The target is 2-keto-4-pentenoate hydratase from Actinophytocola, possibly a single domain of it: MTAARFSPGALVEGPAAASIAFVLGSDVDGGTVWDVLAATRALCPVIVTGDRHVLGSPVPVPPVDLRLLGVVLERGGEVVATAAGAAQGHPAAAVAALGPLRAGEIVVTGPLASVGEVRSGDVLVASVGRLGSVEAAVV

The starting design is a nanobody of 117 residues: QVQLVESGGGLVQAGDSLRLSCAASGRTSLLPRMGWFRQAPGKERERVASIKVSDGSTDYADSVKGRFTISRDNAKRTLYLQMNTLKPEDTAVYYCAALNSYGILYWGQGTQVTVSS

Folding the sequences together gives this model.
């Protein structure tokens, strides 16, 4: 799983995914799940197309196993992909692997629930258990 | 399913010592890492110290090295922070944190430490 720094932008045609974002409330110097979770102020559901992200509303980190969160991607009201938070290991471990991070940064996991093609005008919804959902149209 | 309760905070003068305690209860049979964090008003929460239960190895923020000591009493499920040579900049709410074997991070409600000059 390759995490990336948040890059906001309109959703574009091509592959799409649902992911999780980590909103950091303090600096992360270490490379462990402990370091990332301790520094995380909130989590968001995310829609990903290309290198662009649309974030849902932030939710305080729930005291649950993030690997077991259900992840659902919908297109046009139909479920097109599902995954678990652990699709490629612990989500916080993927964030830790990105390297040193600073307070205020937002880091998005690699794609969890993916579909190969979305087109202009498609309405996407990414839903993550305990975190809620986010909706946006492809431009 | 883990509750953490801090105690031992208070108002002290610069140069004084305090010992914070964190009692863990609930499903505490395996907490591979525990630690102390602090948050001063208007600032981000920062790591103070942590301890890895398996080998007892410790880690400290640079600002507290040589002054603070983290320790744990396995039999009593209690984490301690001995704070010596306190400075006004140590003023903060101190939080206990524990990570369980499933990667779930638990926090206590915090204890206030105020160091007057």
């Amino acid at each position: 799983m390759t995490a990336a720094r948040f890059s906001p932008g309109a959703l574009v045609e091509g592959p799409a995914a649902a992911s999780i974002a980590f909103v950091l409330g303090s600096d992360v110097d270490g490379g462990t799940v402990w370091d990332v979770l301790a520094a995380t102020r909130a989590l968001c559901p995310v829609i990903v197309t290309g290198d662009r992200h649309v974030l849902g509303s932030p939710v305080p980190v729930p005291p649950v196993d993030l690997r077991l969160l259900g992840v659902v991607l919908e297109r046009g009201g139909e479920v097109v992909a599902t995954a678990a938070g652990a699709a490629q290991g612990h989500p916080a471990a993927a964030v830790a692997a990105l390297g040193p991070l600073r307070a205020g940064e937002i880091v998005v996991t690699g794609p969890l629930a993916s579909v190969g093609e979305v087109r202009s005008g498609d309405v996407l919804v990414a839903s993550v258990g305990r975190l809620g959902s986010v909706e946006a149209a492809v431009v | 399913q883990v509750q953490l309760v801090e105690s031992g905070g208070g108002l002290v003068q610069a140069g004084d010592s305090l010992r914070l305690s964190c009692a863990a209860s609930g499903r505490t049979s395996l907490l591979p890492r525990m630690g102390w964090f602090r948050q001063a008003p208007g600032k981000e929460r920062e790591r103070v110290a942590s301890i890895k239960v398996s080998d007892g190895s410790t880690d400290y923020a640079d600002s507290v090295k040589g002054r603070f000591t983290i320790s744990r009493d396995n039999a009593k499920r209690t984490l301690y922070l001995q704070m010596n040579t306190l400075k006004p900049e140590d003023t903060a709410v101190y939080y206990c944190a524990a990570l369980n074997s499933y990667g779930i991070l638990y926090w206590g409600q915090g204890t206030q430490v105020t160091v007057s000059s």

Numbering is sequential along each chain, rather than by an antibody scheme. All structures here are models, and every effect on binding is an estimate that no experiment has checked.

The nanobody sits against a target helix carrying Trp34, Leu37 and Ala38. Its Arg33 (CDR1), Ser50 (CDR2), framework Phe37, and Ala97, Leu99 and Leu105 (CDR3) surround the target's Trp34. Its Ile104 lies along a target loop at Pro63, Val64 and Asp65, while framework Glu44 and Trp107 meet the target's Gly25 and Ala38, respectively. All edits are to the nanobody.

What happens on changing arginine 33 to glutamine?

The design is a better predicted binder and becomes the best design so far. Both side chains rest against the target's Trp34. Glutamine may suit this spot because it keeps the contact without bringing a long, charged group to a largely nonpolar patch.

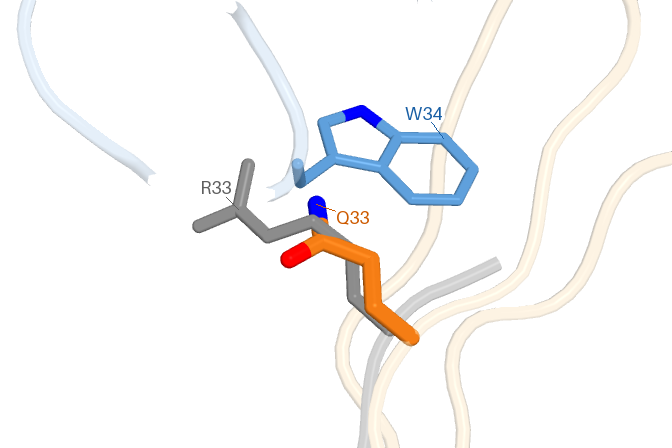
Arginine 33 to glutamine beside the target's Trp34, with the old side chain gray, the new one orange and target residues blue. Only one of the repeated predictions is pictured each time, with dashes for its possible hydrogen bonds; only those that persist from model to model count as bonds in the text.

What about methionine 34 to tyrosine together with leucine 99 to isoleucine?

This design ranks far worse. The binder's Met34, in CDR1, only grazes the target's Trp34, while Leu99 lies firmly against it. With a bulkier ring at one position and altered branching at the other, the complex cannot be modeled reliably, and the two effects cannot be separated.

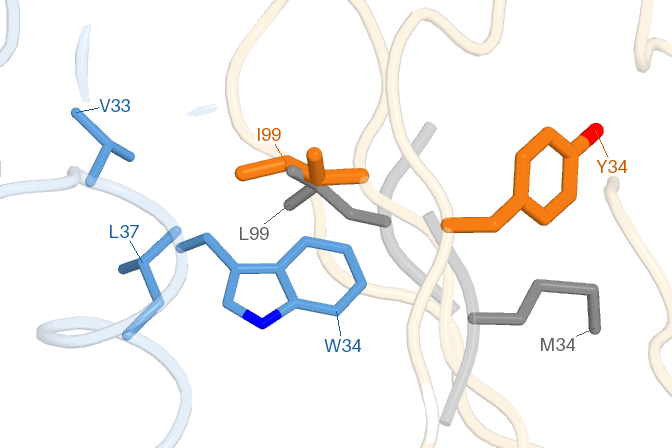
Methionine 34 to tyrosine and leucine 99 to isoleucine, with the target's Val33, Trp34 and Leu37.

How does glycine 103 to asparagine fare?

It is predicted to be strongly deleterious. Gly103, in CDR3, lightly brushes the target's Val33, Leu37 and His90, and the edited design has no dependable placement. Adding a side chain may disturb the loop in this sequence context.

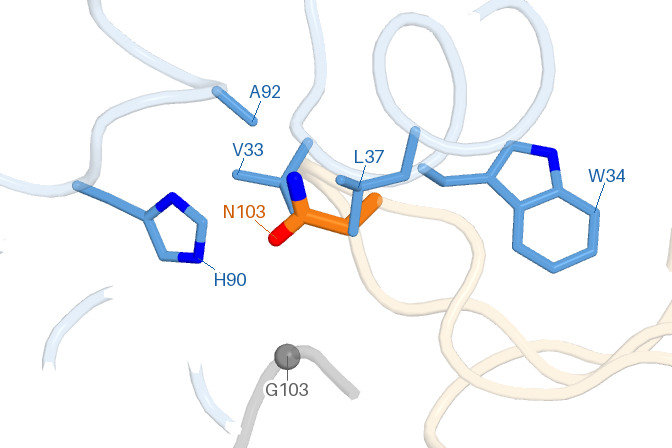
Glycine 103 to asparagine, overlaid on the earlier pose, with the target's Val33, Trp34, Leu37, His90 and Ala92.

What does leucine 105 to phenylalanine do?

The edit is predicted to be about neutral and is not kept. The ring covers the same nonpolar target residues as leucine, Trp34, Leu37 and Ala38, while the binder's Ala97 loses its contact with Trp34. Either side chain appears acceptable here.

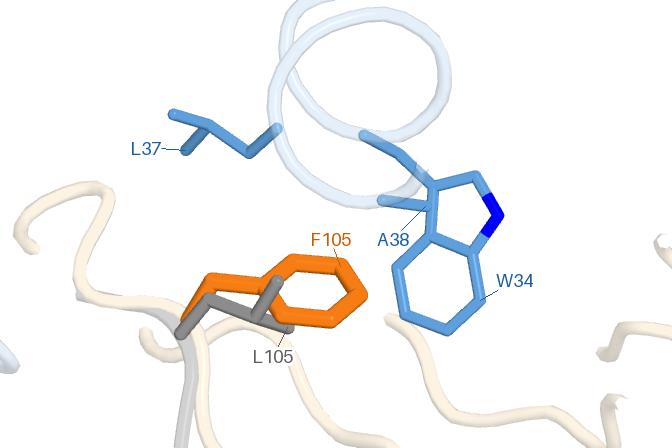
Leucine 105 to phenylalanine, with the target's Trp34, Leu37 and Ala38.

And glycine 35 to alanine with isoleucine 104 to tyrosine?

The result is expected to be a much weaker binder. Gly35, in CDR1, sits at the fringe of the target's Trp34, and Ile104 fits along Pro63, Val64 and Asp65. Both edits add bulk and might crowd these spots, but the new pose is too uncertain to tell.

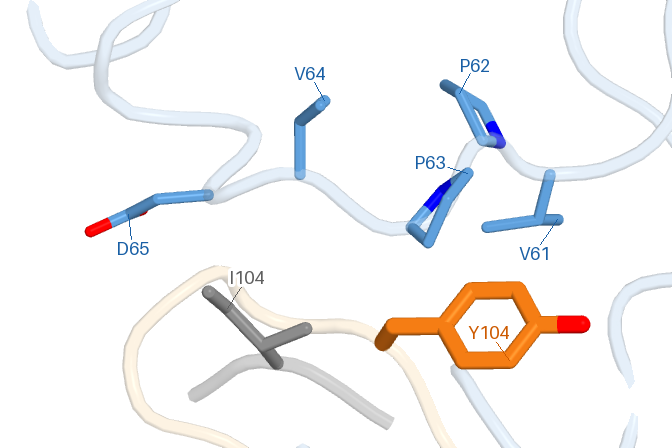
Isoleucine 104 to tyrosine, with the target's loop from Val61 to Asp65.

What comes of glutamine 33 to arginine plus isoleucine 104 to threonine?

The pair is expected to hurt considerably. Arg33 meets the target's Trp34, as glutamine does. Thr104 still touches the target's Pro63 and Val64 and forms hydrogen bonds to the backbone of Val64 and Asp65. These may not repay the loss of nonpolar surface, though the returning arginine could also contribute.

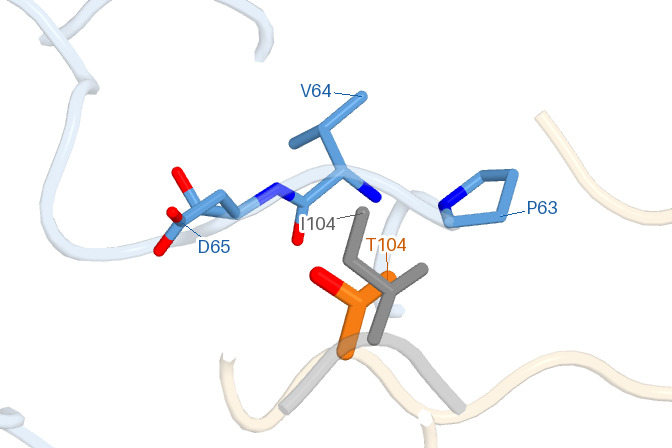
Isoleucine 104 to threonine, with the target's Pro63, Val64 and Asp65.

How does the design respond to leucine 99 to phenylalanine?

It becomes a far poorer predicted binder. Leucine's contact with the target's Trp34 gives way to an unresolved binding arrangement. Phenylalanine is also hydrophobic, so the difficulty may be its larger, flatter shape.

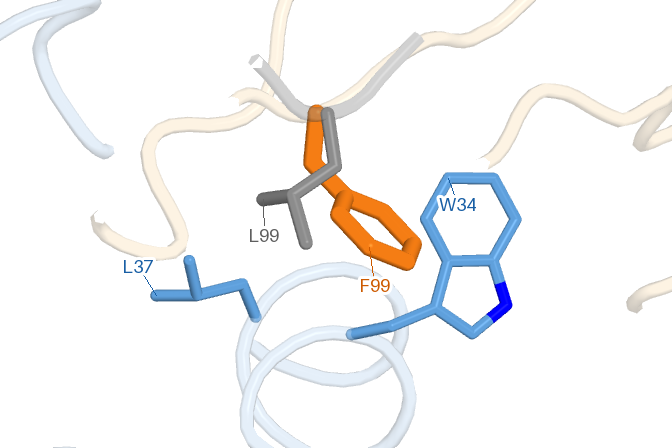
Leucine 99 to phenylalanine, overlaid on the earlier pose, with the target's Trp34 and Leu37.

What if glycine 103 to asparagine and leucine 105 to phenylalanine come together?

This design is expected to be a much stronger binder, and both edits join Gln33 in the best design so far. Asn103 settles against the target's Val33 and His90, which glycine only skims. Phe105 retains the contacts with Trp34, Leu37 and Ala38, and the binder's Ala97 again loosens from Trp34.

Since neither edit is predicted to help alone, the gain belongs to the combination. Perhaps the ring holds CDR3 in a position where asparagine can fit.

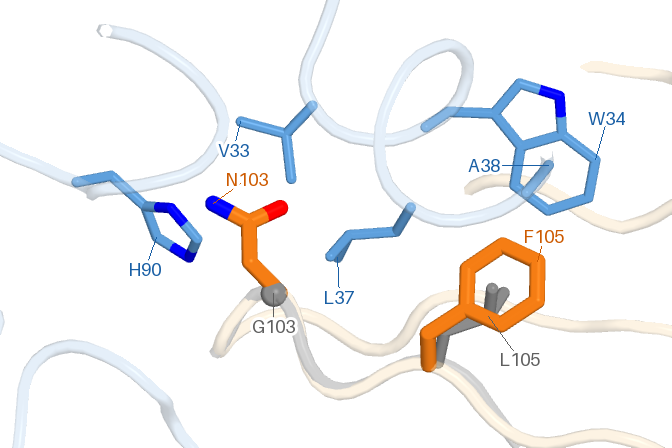
Glycine 103 to asparagine and leucine 105 to phenylalanine, with the target's Val33, Trp34, Leu37, Ala38 and His90.

What is the effect of glutamine 33 to arginine in this setting?

The design ranks far worse. The nanobody adopts a different pose, in which Arg33 leaves the target's Trp34, touches its Leu98 and forms a hydrogen bond to the backbone of its Pro100. This supports the earlier preference for a shorter, neutral side chain.

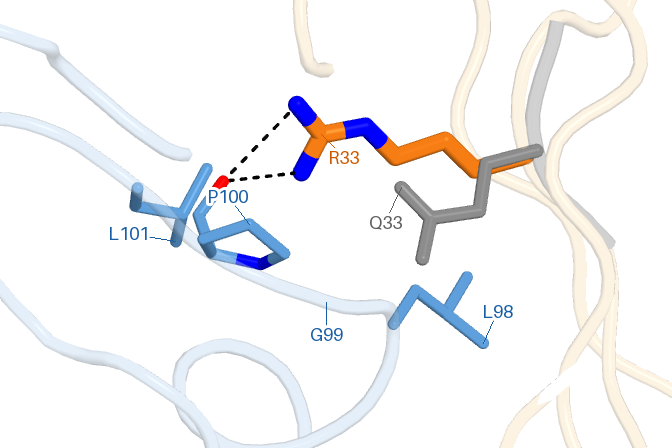
Glutamine 33 to arginine, with the old binder overlaid on the new pose, beside the target's Leu98, Gly99, Pro100 and Leu101.

How about tyrosine 102 to arginine with phenylalanine 105 to arginine?

Together they are predicted to be highly deleterious. Tyr102, in CDR3, has only glancing contact with the target's Asp65 and Arg67. Arg102 forms a salt bridge with Asp65 but approaches the like charge of Arg67. Arg105 trades the ring's nonpolar contacts for a contact with the target's Val61 and hydrogen bonds to the backbone of Leu37 and Thr40.

The binder's Glu44, Ala97 and Leu99 gain contacts, while its Tyr106 loses the target's Pro63. Repulsion and the missing ring could each outweigh the new bonds.

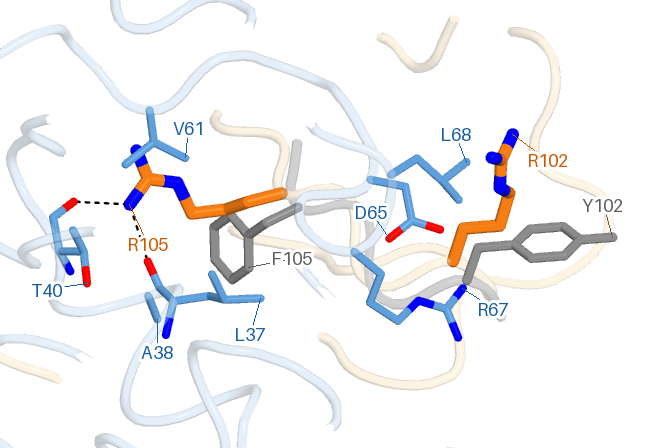
Tyrosine 102 to arginine and phenylalanine 105 to arginine, with target residues including Leu37, Thr40, Val61, Asp65 and Arg67.

What does isoleucine 104 to tyrosine do by itself?

It yields a much poorer predicted binder. Tyrosine lies against the target's Arg67, giving up isoleucine's contacts with Pro63, Val64 and Asp65. That loop seems to suit a compact aliphatic side chain better than a long aromatic one.

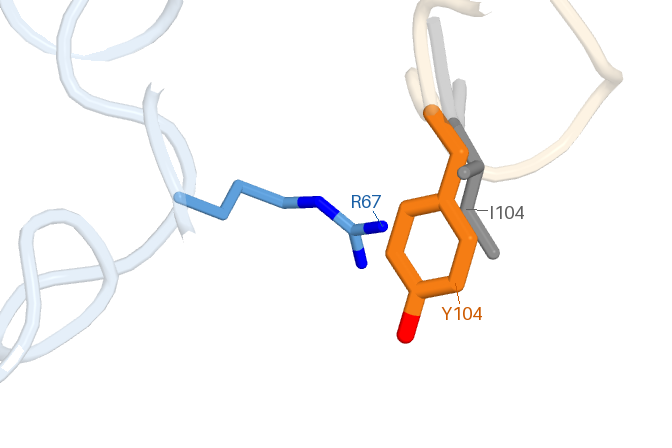
Isoleucine 104 to tyrosine, with the old binder overlaid on the new pose, beside the target's Arg67.

And phenylalanine 105 to tryptophan?

This edit is expected to hurt badly. Phenylalanine nestles among the target's Trp34, Leu37 and Ala38, whereas the tryptophan design finds no trustworthy pose. A space that accepts leucine or a single ring may be too small for two fused rings.

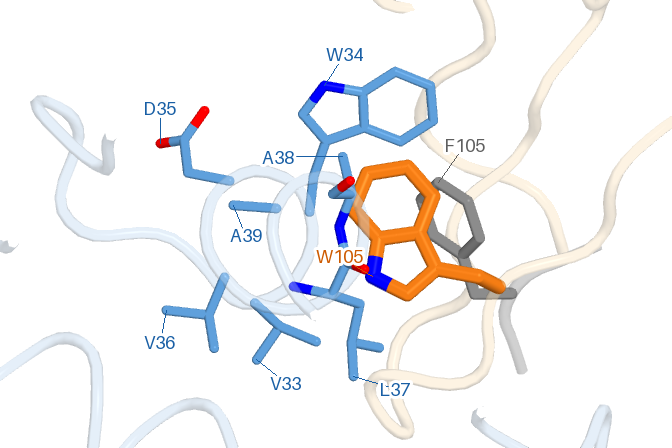
Phenylalanine 105 to tryptophan, overlaid on the earlier pose, with the target's Val33 through Ala39.

What happens with methionine 34 to tyrosine alone?

The design ranks far worse. Both side chains make only marginal contact with the target's Trp34, so the contacts do not explain the drop. This position usually points into a nanobody's core, where tyrosine could disturb the support for CDR1.

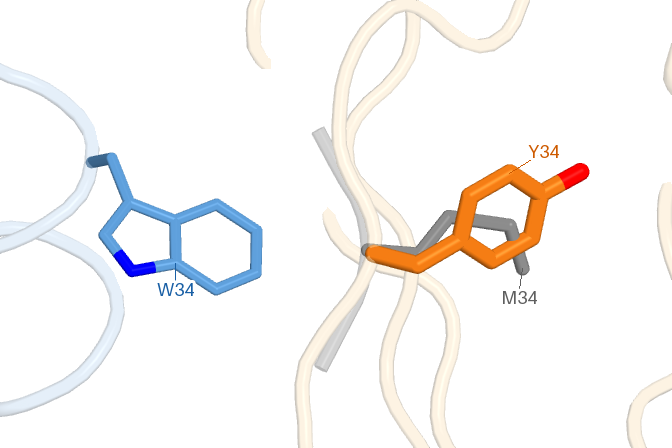
Methionine 34 to tyrosine, with the target's Trp34.

How does leucine 99 to tyrosine turn out?

A much weaker binder is expected. Leucine rests on the target's Trp34, but with tyrosine the nanobody cannot be placed with any certainty. As with phenylalanine, an aromatic ring may be the wrong shape for this spot.

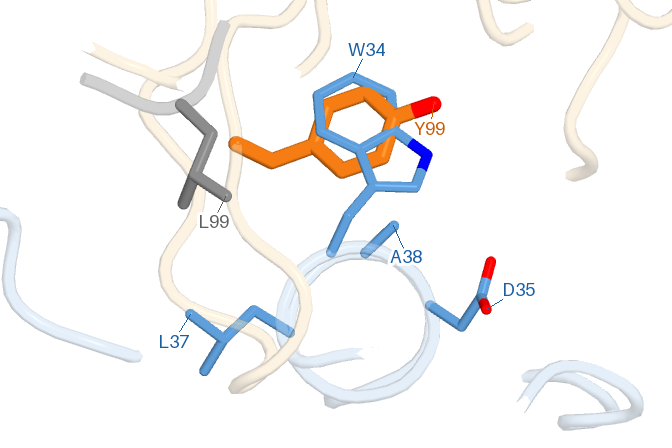
Leucine 99 to tyrosine, overlaid on the earlier pose, with the target's Trp34, Asp35, Leu37 and Ala38.

What follows from glutamine 33 to tyrosine with phenylalanine 105 to proline?

The combination is predicted to be severely deleterious. Both original residues contact the target's Trp34, and no reliable complex emerges once they are replaced. Proline offers little surface and constrains the backbone, while tyrosine adds bulk, so either could be responsible.

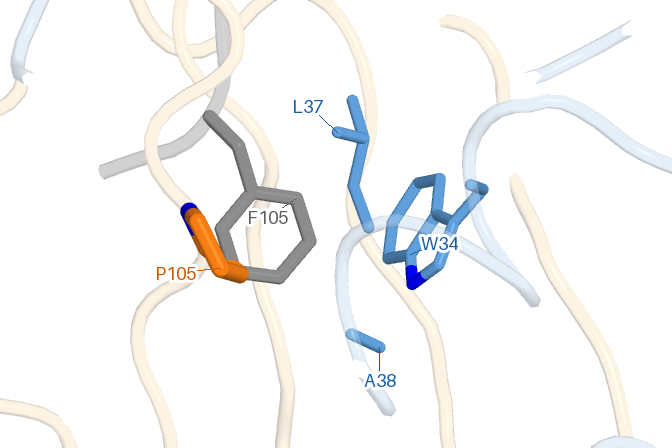
Phenylalanine 105 to proline, with the target's Trp34, Leu37 and Ala38.

What about alanine 97 to isoleucine?

This design is a far poorer predicted binder. Alanine just reaches the target's Trp34, whereas isoleucine presses against Trp34 and Ala38, and the binder's Arg45 gains a hydrogen bond to the backbone of the target's Thr40. However, the binder's Phe37 and Phe105 lose Trp34, and its Trp107 loses Ala38. The larger side chain seems to wedge these aromatic neighbors away from the helix.

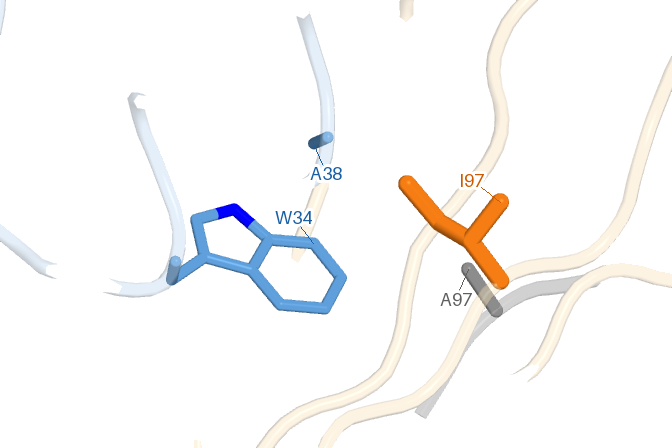
Alanine 97 to isoleucine, with the target's Trp34 and Ala38.

What does proline 32 to threonine do?

It is predicted to be beneficial and is kept. Neither residue at this CDR1 position touches the target consistently, although the binder's Glu44 gains a contact with the target's Ala103. The effect is probably indirect, perhaps through a freer backbone beside Gln33.

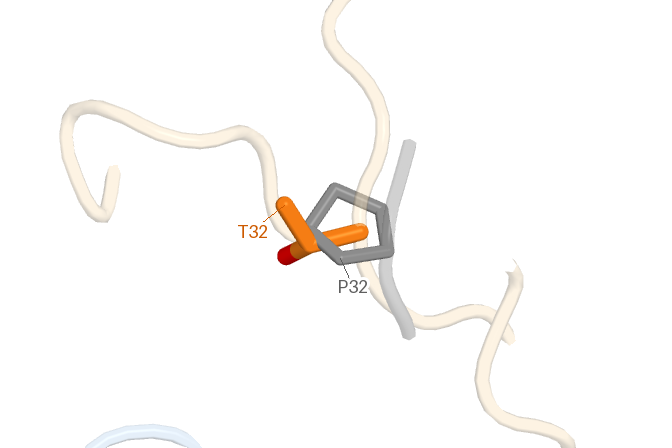
Proline 32 to threonine, with no target residue near enough to be drawn.

The best design overall carries proline 32 to threonine, arginine 33 to glutamine, glycine 103 to asparagine and leucine 105 to phenylalanine. It ranks far better than the start, and its interface is modeled with confidence.

Its sequence is: QVQLVESGGGLVQAGDSLRLSCAASGRTSLLTQMGWFRQAPGKERERVASIKVSDGSTDYADSVKGRFTISRDNAKRTLYLQMNTLKPEDTAVYYCAALNSYNIFYWGQGTQVTVSS

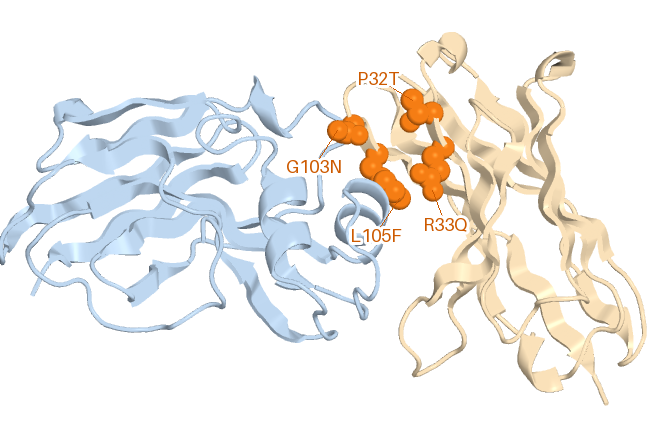
The whole final complex, with the target pale blue, the binder pale orange and side chains that differ from the start as orange spheres.

For this target, the predictions favor a close, mostly nonpolar fit around its Trp34, Leu37 and Ala38. The binder's Phe37, Ser50, Leu99, Phe105 and Trp107 supply that fit, with neutral glutamine preferred to arginine at 33 and a small alanine leaving room at 97. Asn103 is favored against the target's Val33 and His90 when paired with Phe105. Compact, hydrophobic Ile104 suits the target's loop from Pro63 to Asp65, with Tyr106 alongside, and threonine is preferred to proline at 32, away from the interface.

The predictions argue against extra bulk in the binder: tyrosine at 34 or 104, isoleucine at 97, phenylalanine or tyrosine at 99, and tryptophan at 105. They also discourage trading nonpolar contacts for polar ones, since the designs that gain hydrogen bonds or a salt bridge this way rank far worse.